# Design review: an antibody Fv against a MoaD/ThiS family protein

The target was a MoaD/ThiS family protein from a Candidatus Bathyarchaeota archaeon.

Target sequence: MVTVYVEFRGEAKRRLGIDKLTVELPENASFIELLEELERKFGWSFKDEFVDESTGSLNSKVVVLVNKTPLRRDFRLLKLKNGDTVVLFPHTVCGG

Starting Fv, with the heavy and light chains each numbered sequentially: VH: QVQLVQSGAELKKPGSSVKVSCKASGYTSTDQSMNWVKQAPGQGLEWIGRILPAVSLPHYNQDFKDKATLTVDKSTNTAYMELSSLRSEDTAVYYCARERHNALADWGQGTLVTVSS VL: DIQMTQSPSTLSASVGDRVTITCKASENVAYYLSWYQQKPGKAPKLLIYGISSLHTGVPSRFSGSGSGTDFTLTISSLQPDDFATYYCGQTRSSTSTFGQGTKVEVK

Predicted starting complex, target first:
Amino acid sequence: MVTVYVEFRGEAKRRLGIDKLTVELPENASFIELLEELERKFGWSFKDEFVDESTGSLNSKVVVLVNKTPLRRDFRLLKLKNGDTVVLFPHTVCGG
Amino acid sequence: QVQLVQSGAELKKPGSSVKVSCKASGYTSTDQSMNWVKQAPGQGLEWIGRILPAVSLPHYNQDFKDKATLTVDKSTNTAYMELSSLRSEDTAVYYCARERHNALADWGQGTLVTVSS
Amino acid sequence: DIQMTQSPSTLSASVGDRVTITCKASENVAYYLSWYQQKPGKAPKLLIYGISSLHTGVPSRFSGSGSGTDFTLTISSLQPDDFATYYCGQTRSSTSTFGQGTKVEVK
């Protein structure tokens, strides 16, 4: 298992009521596997928020940082390593 | 070492309620869910639900949604399960178990709840 | 809910035997598969997490294998301490579930 440090920004932080969470994943876990683990913990549709279903790429309206480096749209080759920090900035919905 | 210490055995009448406690020591993280498991006499393990202490967010087995209420007191590092409207089929040993490695890694000693008419 | 089915329900074995217990899930559980040991009057104890990873302090005679929906717990050489009931469990969905258990008893 590897340990990943997740930071929630913007609407995710407001909805979840926390800004940080430590998550355990299998070795060589993908970004998609991280999103599935977060869905399991919270019930919020993280994949729908961060992945554009029509292209299979990162949603153009979100920001994801892995160790302070922006995650590219072709993220499927990324493997998360022990100690990685992932910052999730979802699409902001105005009107609250 | 991590230890989960549960409250003592309870003898209850039908229709009453019980609140079982599970105090964690040797670890204080709020990022790991506390699970509750029922084992009726001579039976297997049945998952009741879990609660994520960081946000006090419970998830329930549908069969227990109207039976069990899960809470946590972060200041005392103690999880609680309340069982309502007790019936004879609620007689069981109840375990708390802390999630690590996406599995139930640390278990309490169990609390026997006996419901007698 | 994801149903977990173990086989056999009961298994008679002798010290030194190779013991194999299977667990089948009604749908894919990915790596969210664990194995537990329980002795009479005691709490369950985690043996294996993530399909095949040994929990701290678990003897190397225990191993787990499988993928997706089909999983196996193996005890390579049964010891006197290994007579117990074994459960598989899944935590992939928001609702966790256990197999019905496999009792390993003295032949």

Every structure and outcome described here was computed, and none was measured in a laboratory.

## 1. Heavy L57A/H101G

Heavy L57A/H101G was predicted to be a large setback from the starting design. In that baseline, heavy L57 in CDR-H2 lay against target F42, while heavy H101 in CDR-H3 rested on target M1 and hydrogen-bonded to target E24 through both backbone and side chain.

The variant could not be placed reliably on the target. Trimming two contacting side chains probably removed too much packing, although neither mutation could be blamed alone.

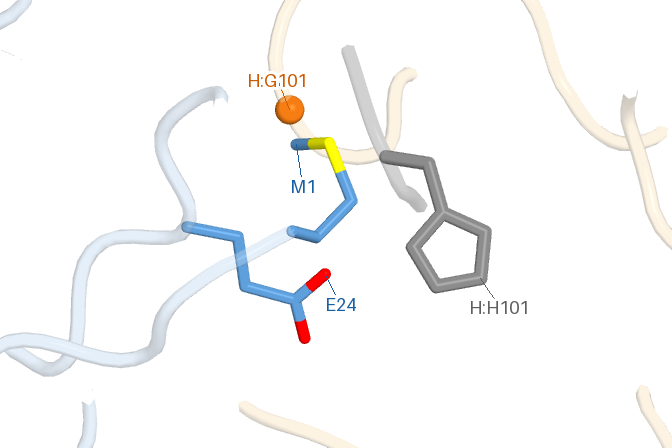
Heavy H101G is shown near target M1 and E24, with the old side chain gray, the new residue orange and the target residues blue. In every panel, a dashed line is a polar contact in that particular model; the discussion ignores those that don't recur across predictions.

## 2. Heavy L52V/R100K

Heavy L52V/R100K was evaluated for its effect on binding, and the prediction was strongly unfavorable. Heavy L52 in CDR-H2 had packed against target F42, and heavy R100 in CDR-H3 had only grazed target E24.

Both mutations were conservative, yet no dependable binding arrangement emerged. The shorter valine may have failed to reach F42, but a cost from the lysine could not be excluded. The starting design remained the baseline.

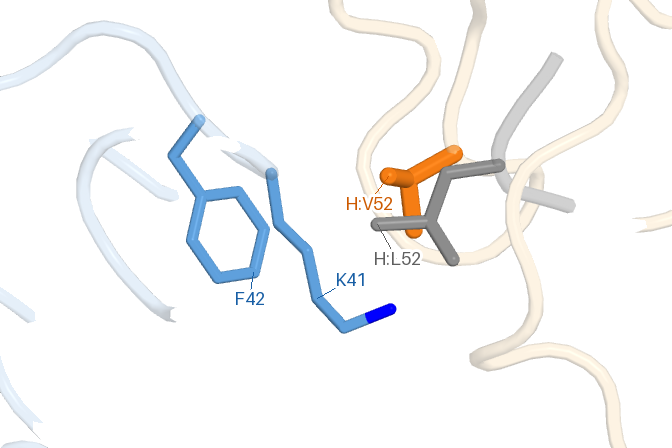
Heavy L52V is shown with target K41 and F42.

## 3. Heavy H101T/light A30S

With heavy H101T/light A30S on the binder, predicted affinity increased relative to the baseline. Threonine kept the packing on target M1 and the backbone hydrogen bond to target E24, giving up only histidine's side-chain bond, which therefore seemed dispensable. Light position 30 in CDR-L1 made no consistent contact before or after.

Elsewhere, heavy H59 gained a hydrogen bond to the backbone of target K41, which may have contributed. Both mutations were carried into the new baseline.

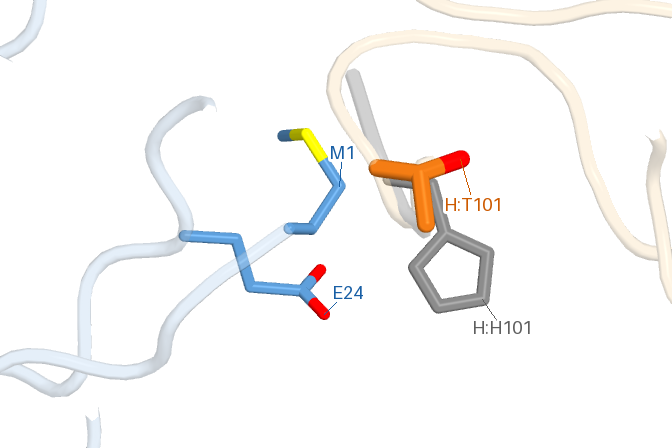
Heavy H101T is shown with target M1 and E24.

## 4. Heavy H59K/light R92Q

The computed effect of heavy H59K/light R92Q on binding was unfavorable. In CDR-H2, lysine lost histidine's hydrogen bond to the target K41 backbone and merely brushed target F42. In CDR-L3, light R92 had been in faint contact with target E36 and R40, and glutamine retained only the touch on R40.

The lost hydrogen bond was a plausible cause, as was the removal of a positive charge near E36. Neither mutation was kept.

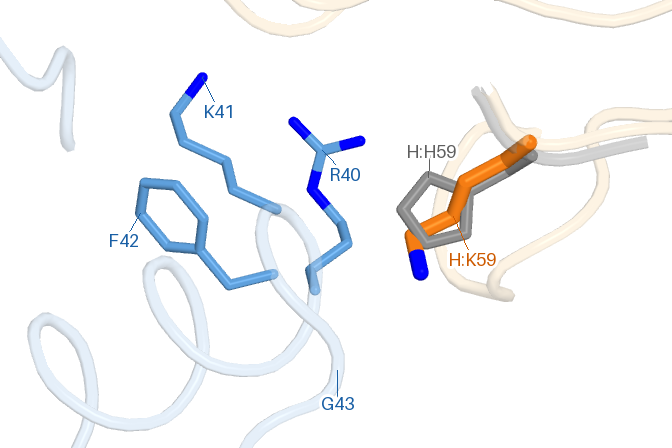
Heavy H59K is shown beside target R40, K41, F42 and G43.

## 5. Heavy E99R

Carrying heavy E99R, the modelled complex appeared far less stable than the baseline. Heavy E99 in CDR-H3 had formed a salt bridge with target R40 while sitting close to the like charge of target E37.

Arginine could in principle have paired with E37, but the variant had no trustworthy placement on the target. The reversal probably turned an attraction to R40 into repulsion, besides adding bulk. Glutamate was retained.

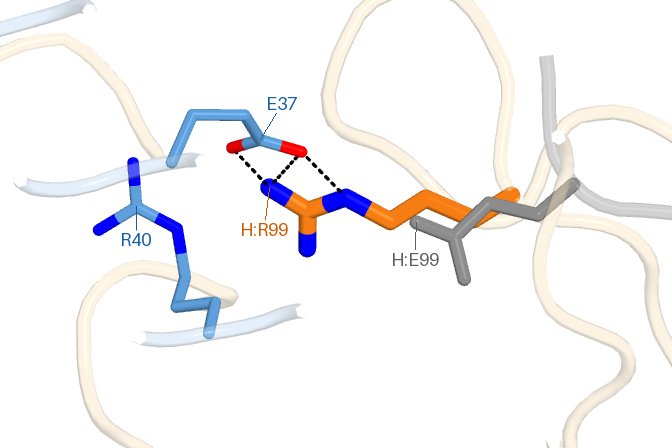
Heavy E99R is shown with target E37 and R40.

## 6. Heavy E99Q/light T91E

Heavy E99Q/light T91E was, by prediction, a major setback. Both original residues engaged target R40: heavy E99 by its salt bridge, and light T91 in CDR-L3 by a hydrogen bond from its backbone.

The resulting complex was too uncertain for new contacts to be read. Glutamine lacked the charge for a salt bridge, and supplying an acid from the light chain apparently did not compensate, or did harm of its own. The pair was dropped.

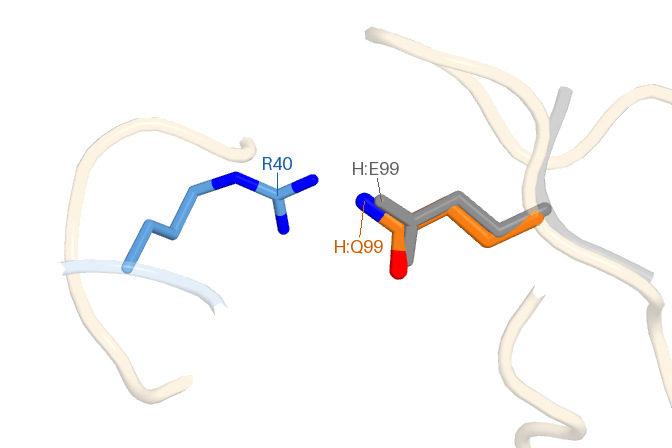
Heavy E99Q is overlaid on the earlier design's pose, next to target R40.

## 7. Heavy L52W/light Y31D

When heavy L52W/light Y31D was assessed for binding, the prediction came out heavily unfavorable. Heavy L52 had sat against target F42, and light Y31 in CDR-L1 against target P26.

No clear binding mode was found. Tryptophan may have crowded the space beside F42, while aspartate offered none of the flat aromatic surface that suits a proline ring. Either could have accounted for the loss, and the baseline stood.

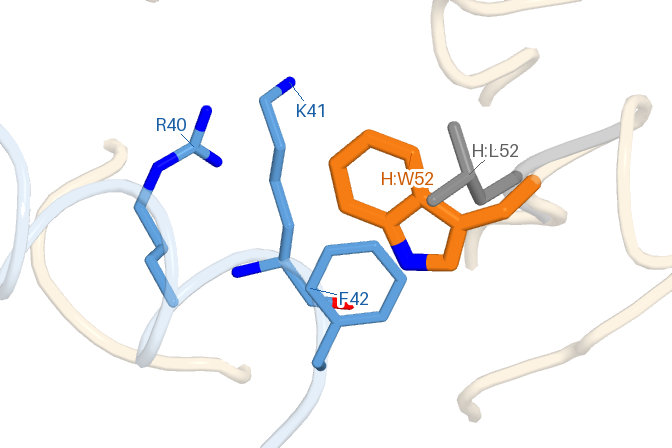
Heavy L52W is overlaid on the earlier design's pose, with target R40, K41 and F42.

## 8. Heavy A54V

With heavy A54V, predicted affinity roughly matched the baseline. Alanine at this CDR-H2 position had scarcely reached target I18, whereas valine packed against it.

The added hydrophobic contact brought no evident benefit, perhaps because neighboring heavy V55 already covered I18. Alanine stayed in the baseline.

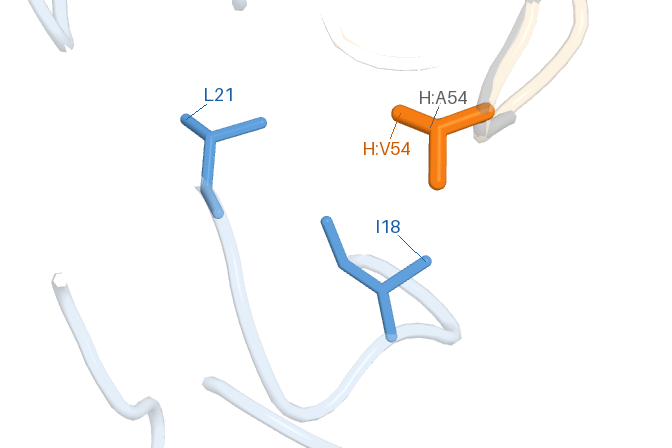
Heavy A54V is shown with target I18 and L21.

## 9. Heavy S33D/light S94R

Heavy S33D/light S94R had a favorable predicted effect on binding. Neither serine had made a lasting contact with the target. Heavy D33 in CDR-H1 now formed a salt bridge with target K41, and light R94 in CDR-L3 lay against target G43. Heavy R50 also recovered a hydrogen bond to the target R40 backbone that it had made in the starting design.

A complementary charge and a longer reach plausibly tightened the hold on the end of this target helix. Both mutations entered the baseline.

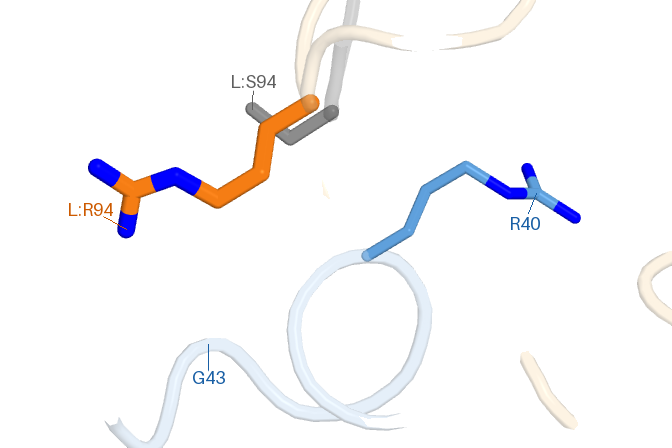
Light S94R is shown with target R40 and G43.

## 10. Heavy D33A

With heavy D33A, the complex was predicted to be less stable than the baseline. The salt bridge to target K41 disappeared, and alanine formed no consistent contact in its place.

Because light R94 was still present, this variant isolated the aspartate and suggested that its pairing with K41 mattered in its own right. Heavy D33 was kept.

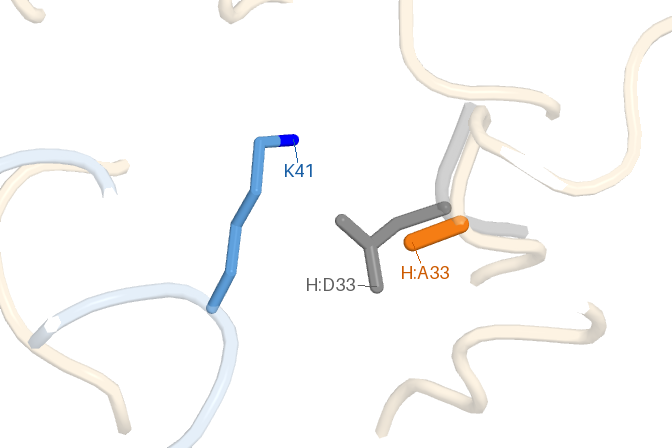
Heavy D33A is shown with target K41.

## 11. Heavy D31Y/light Y32L

Heavy D31Y/light Y32L was computed to be a large step backward. Heavy D31 in CDR-H1 had packed against target L21 and T22 and hydrogen-bonded to both the backbone and side chain of T22. Tyrosine extended the packing to target K20 but lost those bonds.

Light Y32 in CDR-L1 had hydrogen-bonded to target E37 and leaned on target R40, and leucine did neither. New packing of heavy R100 on target E24 seemingly could not offset the losses on both chains. The variant was discarded.

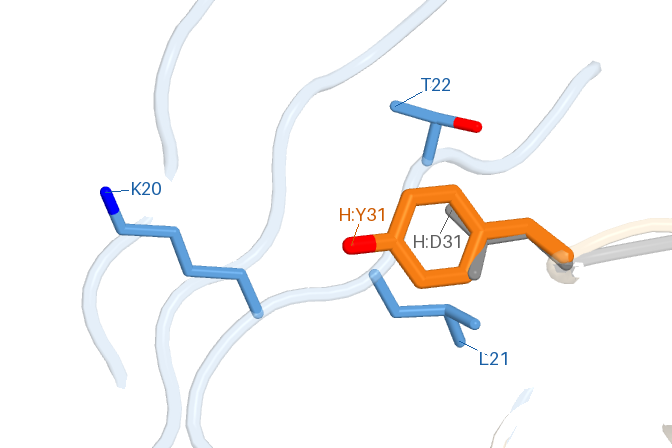
Heavy D31Y is shown alongside target K20, L21 and T22.

## 12. Heavy D31T/H59Y

Heavy D31T/H59Y was evaluated against the baseline, and its predicted effect on binding was unfavorable. Heavy T31 still touched target L21 and gained a hydrogen bond from its backbone to target K41, but let go of target T22. Heavy Y59 bonded to the backbone of target F42 and G43, where histidine had bonded to that of K41.

The loss of the T22 bonds again accompanied a decline, which pointed to a role for the aspartate without isolating it. Neither mutation went forward.

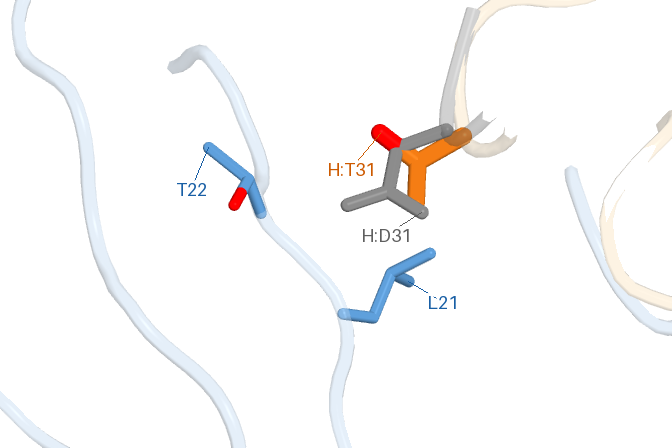
Heavy D31T is shown with target L21 and T22.

## 13. Heavy E99D/light R94L

With heavy E99D/light R94L, predicted affinity fell below the baseline. Heavy D99 kept the salt bridge to target R40 and no longer sat close to target E37. Light L94 packed against target G43 as arginine had, and the backbone of heavy D31 gained a hydrogen bond to target K41.

These contacts did not explain the decline. Heavy E99 and light R94 both stayed.

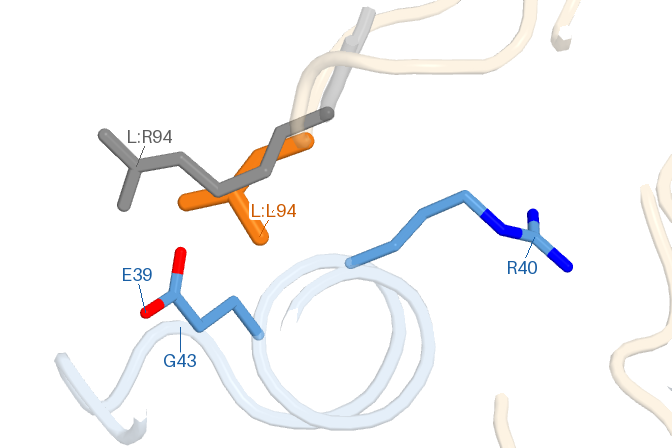
Light R94L is shown with target E39, R40 and G43.

## 14. Heavy L52F/light Y32W

The modelled effect of heavy L52F/light Y32W on binding was strongly unfavorable. Phenylalanine spread across target I18, L21, K41 and F42, where leucine had packed only on F42, and heavy T101 gained packing on target E24. Light W32, however, settled against target P26 and abandoned tyrosine's contacts with target E37 and R40.

The extra packing may have been worth less than the lost hold on the helix, or the larger rings may have strained the fit. The baseline was unchanged.

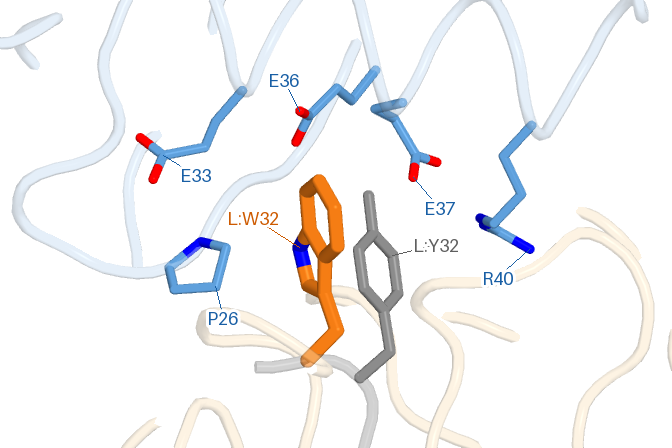
Light Y32W is shown among target P26, E33, E36, E37 and R40.

## 15. Light Y32L

Carrying light Y32L alone, the modelled complex appeared less stable than the baseline. Leucine again lost the hydrogen bond to target E37 and the packing on target R40. Tyrosine probably suited the site because it offered both a hydroxyl for the carboxylate and a ring for the arginine to lie against.

The drop was smaller than in variant 11, implying that heavy D31Y had added its own cost there. Light Y32 was retained.

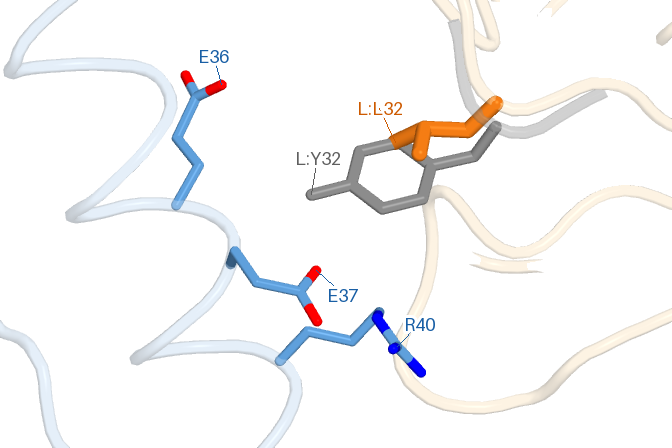
Light Y32L is shown with target E36, E37 and R40.

## 16. Heavy T101F

Heavy T101F was predicted to be an improvement. Like threonine, phenylalanine packed against target M1 and hydrogen-bonded to target E24 through its backbone. Next door, heavy R100 gained packing on E24.

The aromatic ring may have given methionine a better nonpolar partner, or helped settle CDR-H3 so that R100 could engage. The mutation was carried forward.

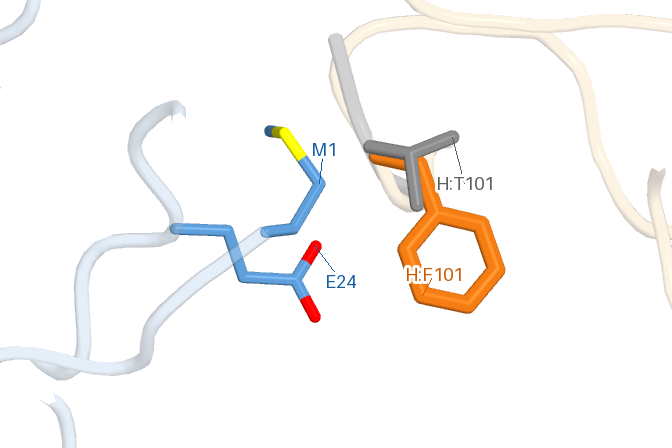
Heavy T101F is shown with target M1 and E24.

## The final design and what the target wants

Variant 16 was the best design overall. It differed from the start by heavy S33D/H101F and light A30S/S94R, and it was predicted to bind far better, with a confidently modelled interface.

Final sequence: VH: QVQLVQSGAELKKPGSSVKVSCKASGYTSTDQDMNWVKQAPGQGLEWIGRILPAVSLPHYNQDFKDKATLTVDKSTNTAYMELSSLRSEDTAVYYCARERFNALADWGQGTLVTVSS VL: DIQMTQSPSTLSASVGDRVTITCKASENVSYYLSWYQQKPGKAPKLLIYGISSLHTGVPSRFSGSGSGTDFTLTISSLQPDDFATYYCGQTRSRTSTFGQGTKVEVK

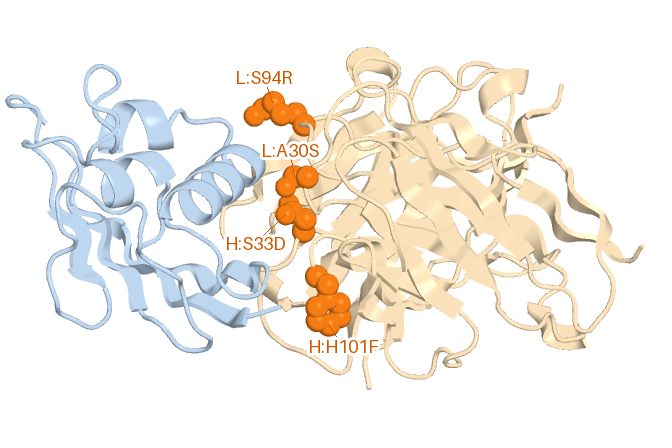
The whole final complex is shown with the target in pale blue, the binder in pale orange and the side chains that differ from the start as orange spheres.

The predictions favored a polar hold on the target helix bearing E37, R40 and K41. That meant glutamate at heavy 99 for R40, aspartate at heavy 33 for K41, and tyrosine at light 32 for both E37 and R40, each supported by a single-mutation variant. In the final complex, heavy R50 and the light T91 backbone added hydrogen bonds to R40, and heavy N102 bonded to E37.

Toward the target's N-terminus, they favored phenylalanine at heavy 101 against M1, with heavy R100 forming a salt bridge to E24 and aspartate at heavy 31 bonding to T22. Nonpolar packing came from heavy L52 and L57 on target F42, heavy V55 on target I18, light Y31 on target P26 and light Y49 on target M1. The case for those leucines and light Y31, like that for heavy H59 and light S30 and R94, rested only on paired mutations; heavy V55 and light Y49 were never varied.

The predictions argued against a positive charge at heavy 99, removal of the acid at heavy 33 and replacement of light Y32. Less directly, they also argued against resizing heavy L52 or giving up the hydrogen bonds to target T22. Added packing alone was an unreliable guide, and the gains came where the polar contacts with the helix were preserved.